The target is a cupin domain-containing protein.

Target sequence: MLTLEPGEFVSEHYHPYSEEFLCVIRGELTVLADGTPVRLSPGEALHIPIDVRHRVENTGDAQAMVVFHLSPLAPRPDLGHVDTEPQPNPAEPSLNVGEKR

Starting binder: GYVPPTEEEKQLAIDLGEIFFKSSKNPENSAVPLDFDEDGNGLFVEMSYDENDEIEMEEKEYTAEEVQKQFLI

Predicted structure:
Amino acid sequence: MLTLEPGEFVSEHYHPYSEEFLCVIRGELTVLADGTPVRLSPGEALHIPIDVRHRVENTGDAQAMVVFHLSPLAPRPDLGHVDTEPQPNPAEPSLNVGEKR
Amino acid sequence: GYVPPTEEEKQLAIDLGEIFFKSSKNPENSAVPLDFDEDGNGLFVEMSYDENDEIEMEEKEYTAEEVQKQFLI
Repeated sequence: MLTLEPGEFVSEHYHPYSEEFLCVIRGELTVLADGTPVRLSPGEALHIPIDVRHRVENTGDAQAMVVFHLSPLAPRPDLGHVDTEPQPNPAEPSLNVGEKR
Repeated sequence: GYVPPTEEEKQLAIDLGEIFFKSSKNPENSAVPLDFDEDGNGLFVEMSYDENDEIEMEEKEYTAEEVQKQFLI
């Protein structure tokens, strides 16, 4: 399961091959999907269709934990998503603020 | 600090993944994460339909690079 600390975000992107489901397990997330902000609390889920731009942010004050599901998977990892906003480190692809580890 | 997922939460992730996979319009294969290590490598359950249209599940490990490229949310 993926975690985001308060204020961390995944920059705006879309998936050209995959639809996505998200479900919040702990904390809260705000997903901006095609211009519409959607707040998710524990137990709430969101479906994001193929090609829909979205941005995920922990707008709460505690760690968030989210289950995500991508279907189908892209044929190669480098086709998994297309970024649609400037990255925090524009000289390199950023996985960046709000991702992992 | 980080609080790892409980066994109940991991099972919930698998159950949700199954529901989402059945709801997918174009399912060839899909995956749901269970846990990540400190380097960002992930343990996933991958789902597909077998020859009898029944769901097949397999644990699969993805490197941090594969996670970053394939599994951005």

All structures and binding outcomes here are computer predictions, not measurements.

Trial 1 is A13→V in the binder's first helix, where alanine rests against target V67. The substitution makes predicted binding no different, so alanine stays. Valine keeps V67 and also reaches target M1, but binder L34 loses its backbone hydrogen bond to M1. Gains and losses around the target's N-terminus may roughly cancel.

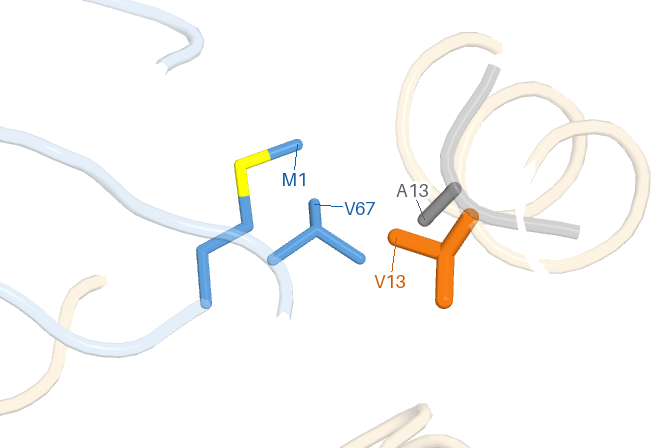
Binder A13→V beside target M1 and V67, with the old side chain gray, the new one orange and target residues blue. Only one of the repeated predictions is pictured each time, with dashes for its possible hydrogen bonds; the text follows the consensus of the predictions, so the two can differ.

Trial 2 makes S30→K in the binder's first strand. Serine hydrogen-bonds to target H69 and lies against H69 and S71. The computed verdict is that binding is destabilized, and the substitution is dropped. Lysine touches both residues but loses the hydrogen bond, while neighbouring binder A31 loses its backbone pairing with target L70. The longer side chain probably pushes the strand out of place.

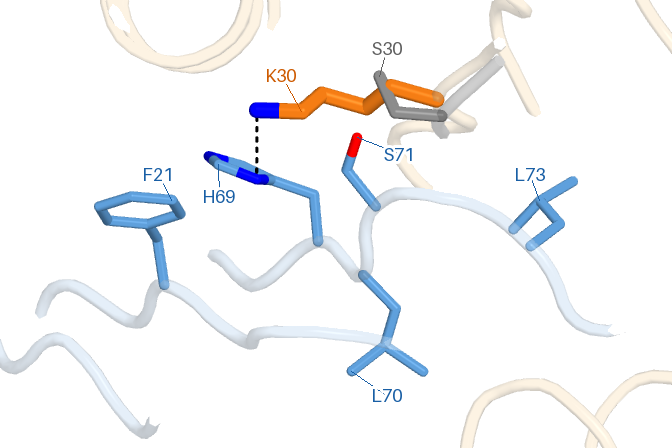
Binder S30→K among target H69, L70 and S71.

Trial 3, A13→I, returns to the helix alanine facing target V67. With isoleucine, the modelled complex holds together about as before, and the starting design stands. Like valine, it adds contact with target M1 while binder L34 loses its bond there, suggesting a similar trade.

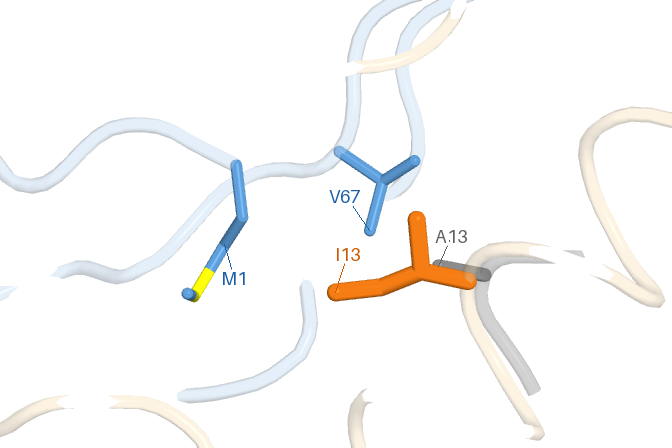
Binder A13→I with target M1 and V67.

Trial 4 tries A13→L at the same contact with target V67. Predicted binding deteriorates sharply versus the best design so far, so leucine is discarded. The binder cannot be placed reliably, leaving no contacts to interpret. Since isoleucine is the same size, shape is the likelier problem: leucine branches farther from the backbone, perhaps where there is no room.

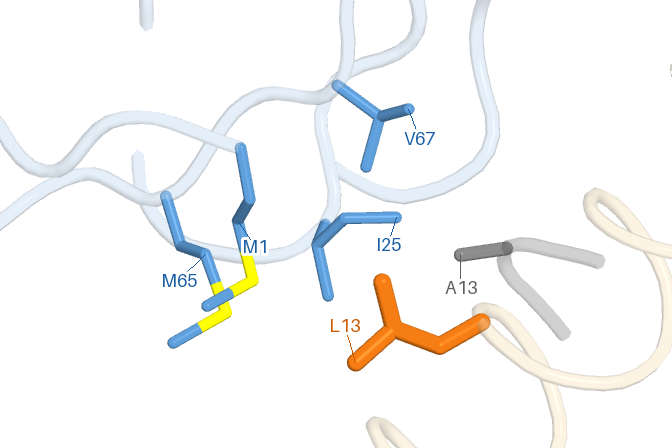
Binder A13→L near target M1, I25, M65 and V67.

Trial 5 is L34→D in the first strand, where the leucine backbone hydrogen-bonds to that of target M1. The substitution makes predicted binding weaker and is not kept. Aspartate only grazes M1, and the backbone bond is gone. It is generally a poor strand former, which may loosen the pairing.

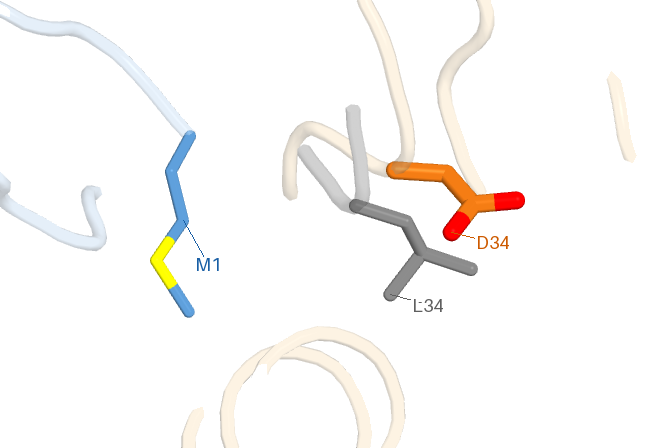
Binder L34→D next to target M1.

Trial 6 makes F20→H in the first helix, where phenylalanine sits against target F21, C23 and H69. This variant is predicted to destabilize binding, so phenylalanine remains. Histidine keeps F21 and H69, hydrogen-bonds to H69 and reaches target E19, but leaves C23. A new polar bond apparently cannot repay the loss of a larger, hydrophobic ring on this patch.

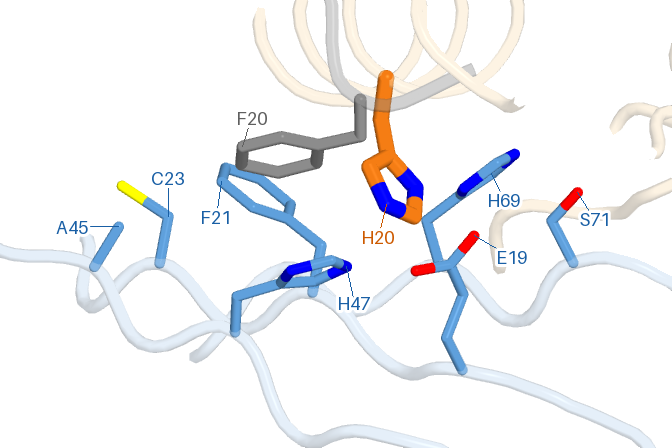
Binder F20→H among target E19, F21, C23 and H69.

Trial 7, A13→E, puts a charge where alanine meets target V67. Owing to the substitution, the modelled complex weakens, and alanine is retained. Glutamate touches target M1 and V67 and hydrogen-bonds to the M1 backbone. Partly burying a carboxylate between hydrophobic side chains probably costs more than that bond returns.

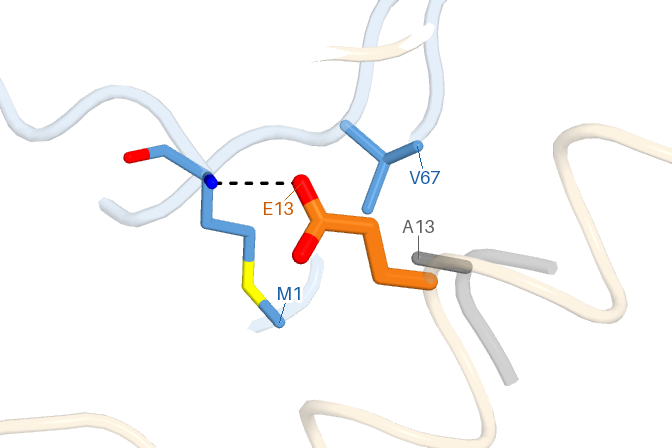
Binder A13→E beside target M1 and V67.

Trial 8 is K10→R, at a first-helix lysine that only brushes target M1. Predicted binding holds steady, and the best design so far is unchanged. Arginine makes the same glancing contact, as might be expected of a conservative exchange at the rim.

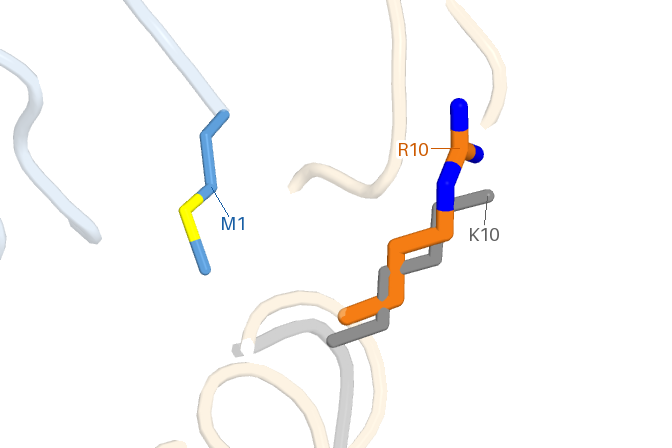
Binder K10→R near target M1.

Trial 9 makes I73→A at the binder's C-terminus. Isoleucine nestles against target L2, L22 and F68, and its backbone hydrogen-bonds to target H54. The substitution makes predicted binding stronger and is carried forward. Of those contacts alanine keeps only F68, and its backbone now bonds to target H13. Nearby, binder K69 gains backbone-to-backbone bonds with target G80 and H81. The smaller side chain may let the end of the chain settle into hydrogen bonds worth more than the lost packing.

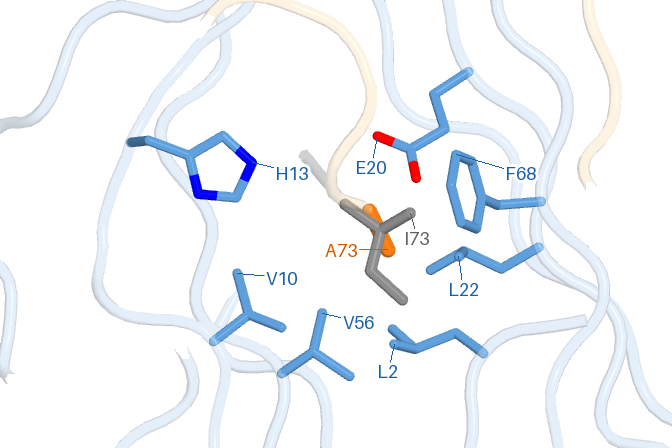
Binder I73→A among target L2, H13, L22 and F68.

Trial 10 adds Q68→E to that design, in the second helix. Glutamine hydrogen-bonds to the backbone of target E92 and S94 and leans on P93 and S94. The computed verdict is neutral for binding, so glutamine stays. Glutamate loses those bonds and merely skims target H81, P93, S94 and V97. Either this loop contributes little, or new contacts from binder K69 to target P77 and H81 compensate.

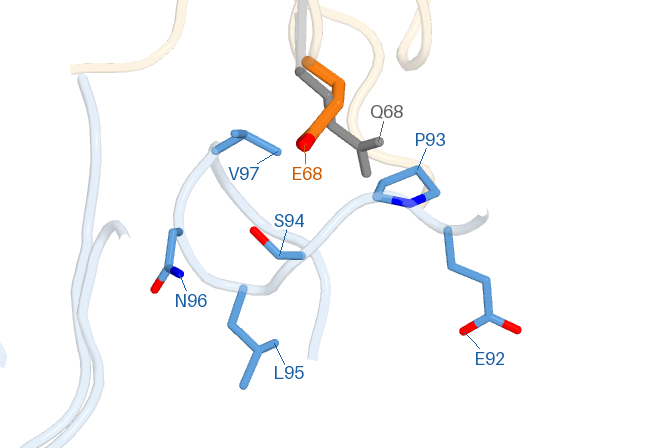
Binder Q68→E alongside target E92, P93, S94 and V97.

Trial 11 is N26→T, in the loop after the first helix, where asparagine lightly touches target E19, S71 and P72. With threonine the modelled complex is about as stable as before, and the substitution is set aside. The new residue rests on P72 and bonds to S71 through its backbone. Binder K69, however, loses its backbone pairing with target G80 and H81, possibly offsetting the local gain.

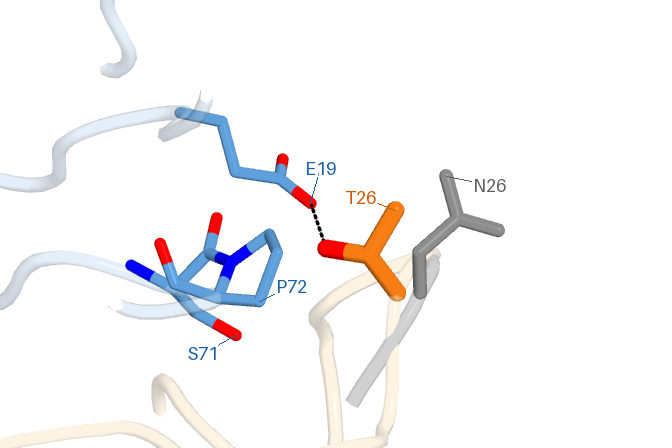
Binder N26→T with target E19, S71 and P72.

Trial 12, S30→R, replaces the strand serine that hydrogen-bonds to target H69 and touches S71. Predicted binding falls far below that of the best design so far, and arginine is rejected. No dependable bound arrangement emerges, so contacts cannot explain the drop. As with lysine, a long, charged side chain probably does not fit.

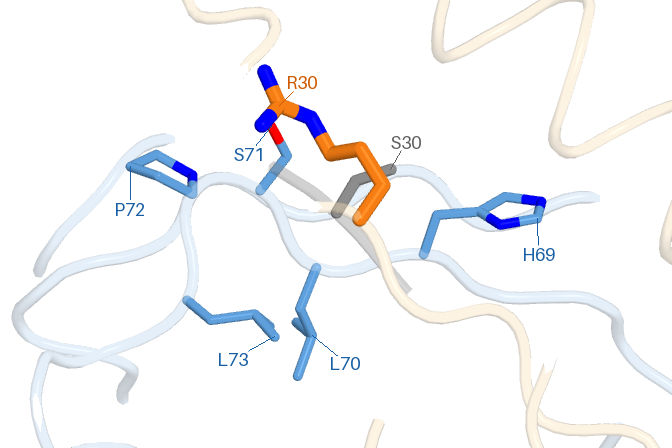
Binder S30→R near target H69, L70, S71 and P72.

Trial 13 makes P33→D in the first strand. Proline lies against target M1 and F68 and shares a backbone hydrogen bond with M1. The substitution makes predicted binding stronger and joins I73→A in the best design so far. Aspartate still touches both residues, its side chain hydrogen-bonds to the backbone of target M1, L2 and F68, and its own backbone pairs with F68. Proline has neither an amide hydrogen nor a polar side chain, so supplying both plausibly ties the strand more closely to the target. The same amino acid lowered predicted binding at position 34, so placement seems to matter more than charge alone.

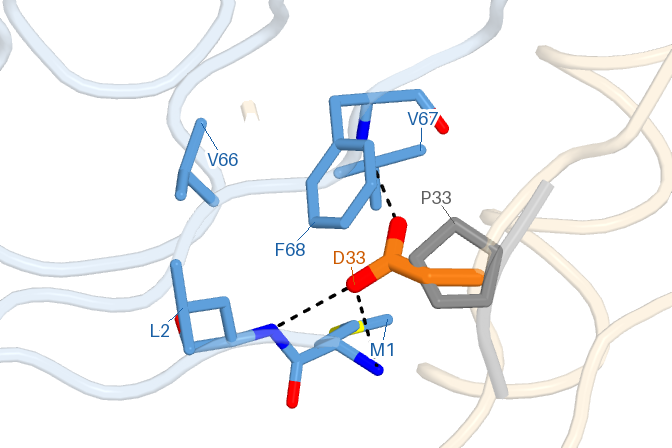
Binder P33→D among target M1, L2, V67 and F68.

Trial 14 is S23→E, at the end of the first helix, where serine scarcely reaches target F21. This variant is predicted to be neutral for binding and is not adopted. Glutamate stays just as marginal to F21, probably leaving its charge in solvent.

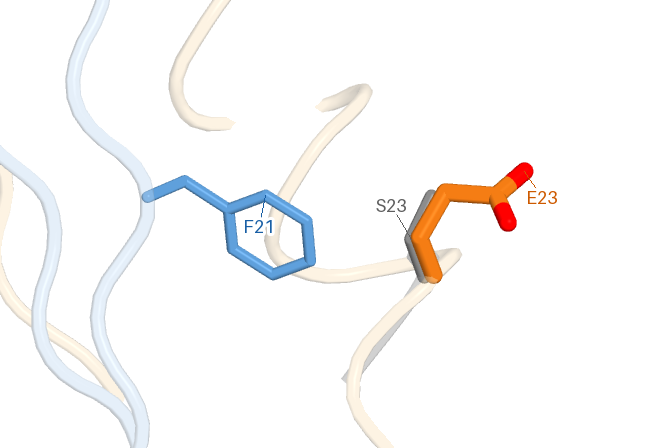
Binder S23→E beside target F21.

Trial 15 makes Q70→M in the second helix, where glutamine rests on target P77 and shares a backbone hydrogen bond with it. After the substitution the modelled complex holds about as firmly as before, so glutamine remains. Methionine preserves both interactions and adds contact with target L73. The backbone bond, which either residue can make, may matter more than the extra packing.

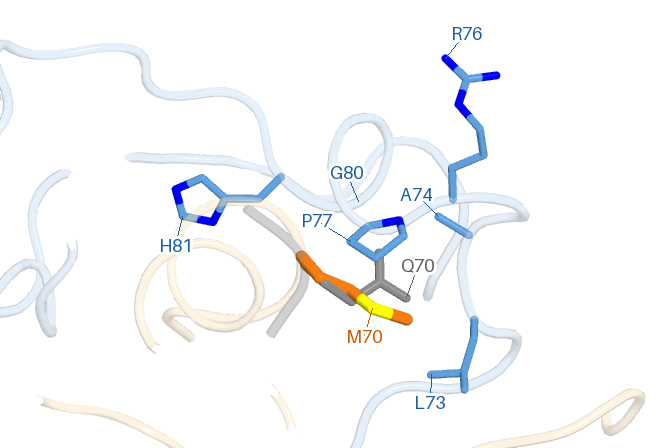
Binder Q70→M near target L73, A74 and P77.

Trial 16 is V3→T in the binder's N-terminal loop. Valine lies against target R26 and hydrogen-bonds to it through the backbone. Predicted binding stays level with the best design so far, which keeps its valine. Threonine only brushes target R26, Q63 and M65, and binder Y2 comes away from target T3. That these losses go unpunished suggests this tip of the binder bears little load.

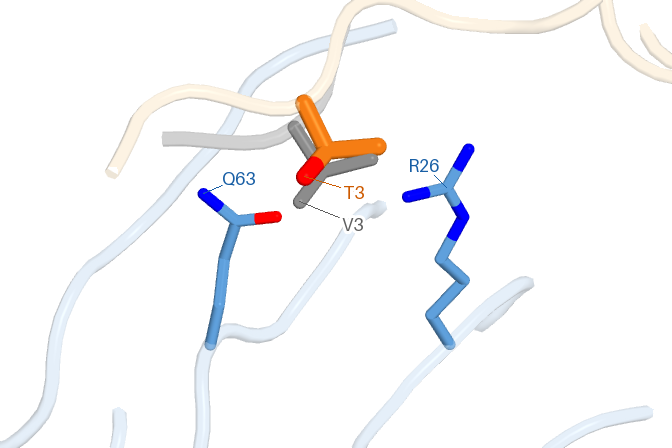
Binder V3→T with target R26 and Q63.

Trial 17 tries S30→W, at the serine that sits against target H69 and S71 and hydrogen-bonds to H69. The substitution makes predicted binding much weaker and is discarded. Tryptophan touches both residues without forming that bond, and binder K25 and N29 each lose a hydrogen bond, to target E19 and L73 respectively. Since an uncharged ring also fares badly, bulk and the loss of the serine hydroxyl explain this position better than charge does.

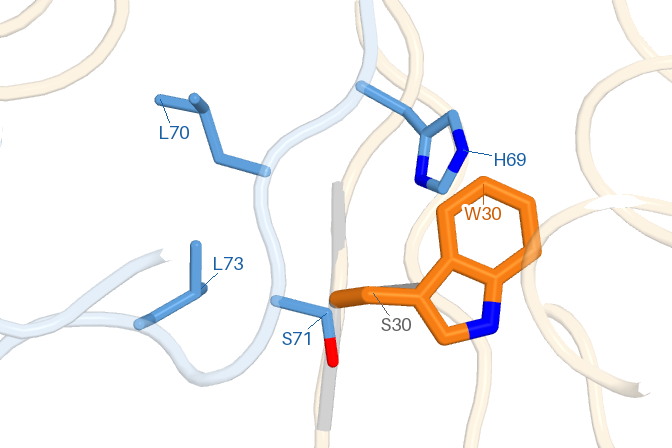
Binder S30→W among target H69, L70, S71 and L73.

The best design overall carries P33→D and I73→A. It is predicted to bind far better than the starting design, and its interface is modelled with confidence.

Final binder: GYVPPTEEEKQLAIDLGEIFFKSSKNPENSAVDLDFDEDGNGLFVEMSYDENDEIEMEEKEYTAEEVQKQFLA

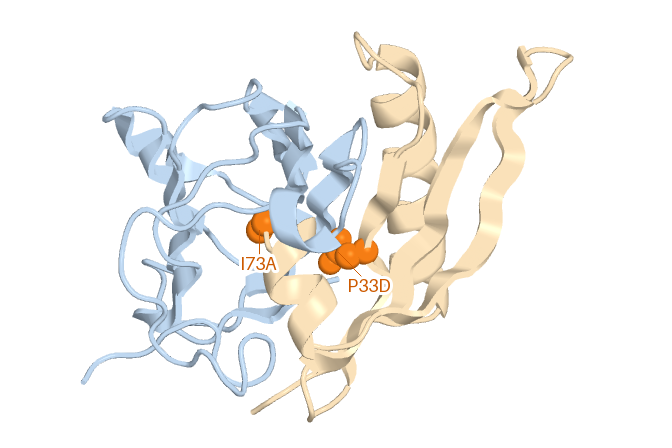
The whole final complex, with the target pale blue, the binder pale orange and the substituted side chains D33 and A73 as orange spheres.

The predictions favor a binder whose first strand hydrogen-bonds closely to the target's N-terminus and to its strand from F68 to S71. That calls for aspartate rather than proline at binder position 33, a small hydrogen-bonding serine at 30, and leucine rather than aspartate at 34. On the first helix, they favor hydrophobic phenylalanine at 20, covering target F21, C23 and H69, and alanine at 13 against target V67, with valine or isoleucine tolerated. At position 73 they prefer alanine to isoleucine, and in the final model its backbone bonds to target H13 and H54.

The choices to avoid are long or bulky residues at binder position 30, leucine or glutamate at 13, histidine at 20 and aspartate at 34. Positions 3, 10, 23, 26, 68 and 70 each accept the one substitution tried with little change in predicted binding.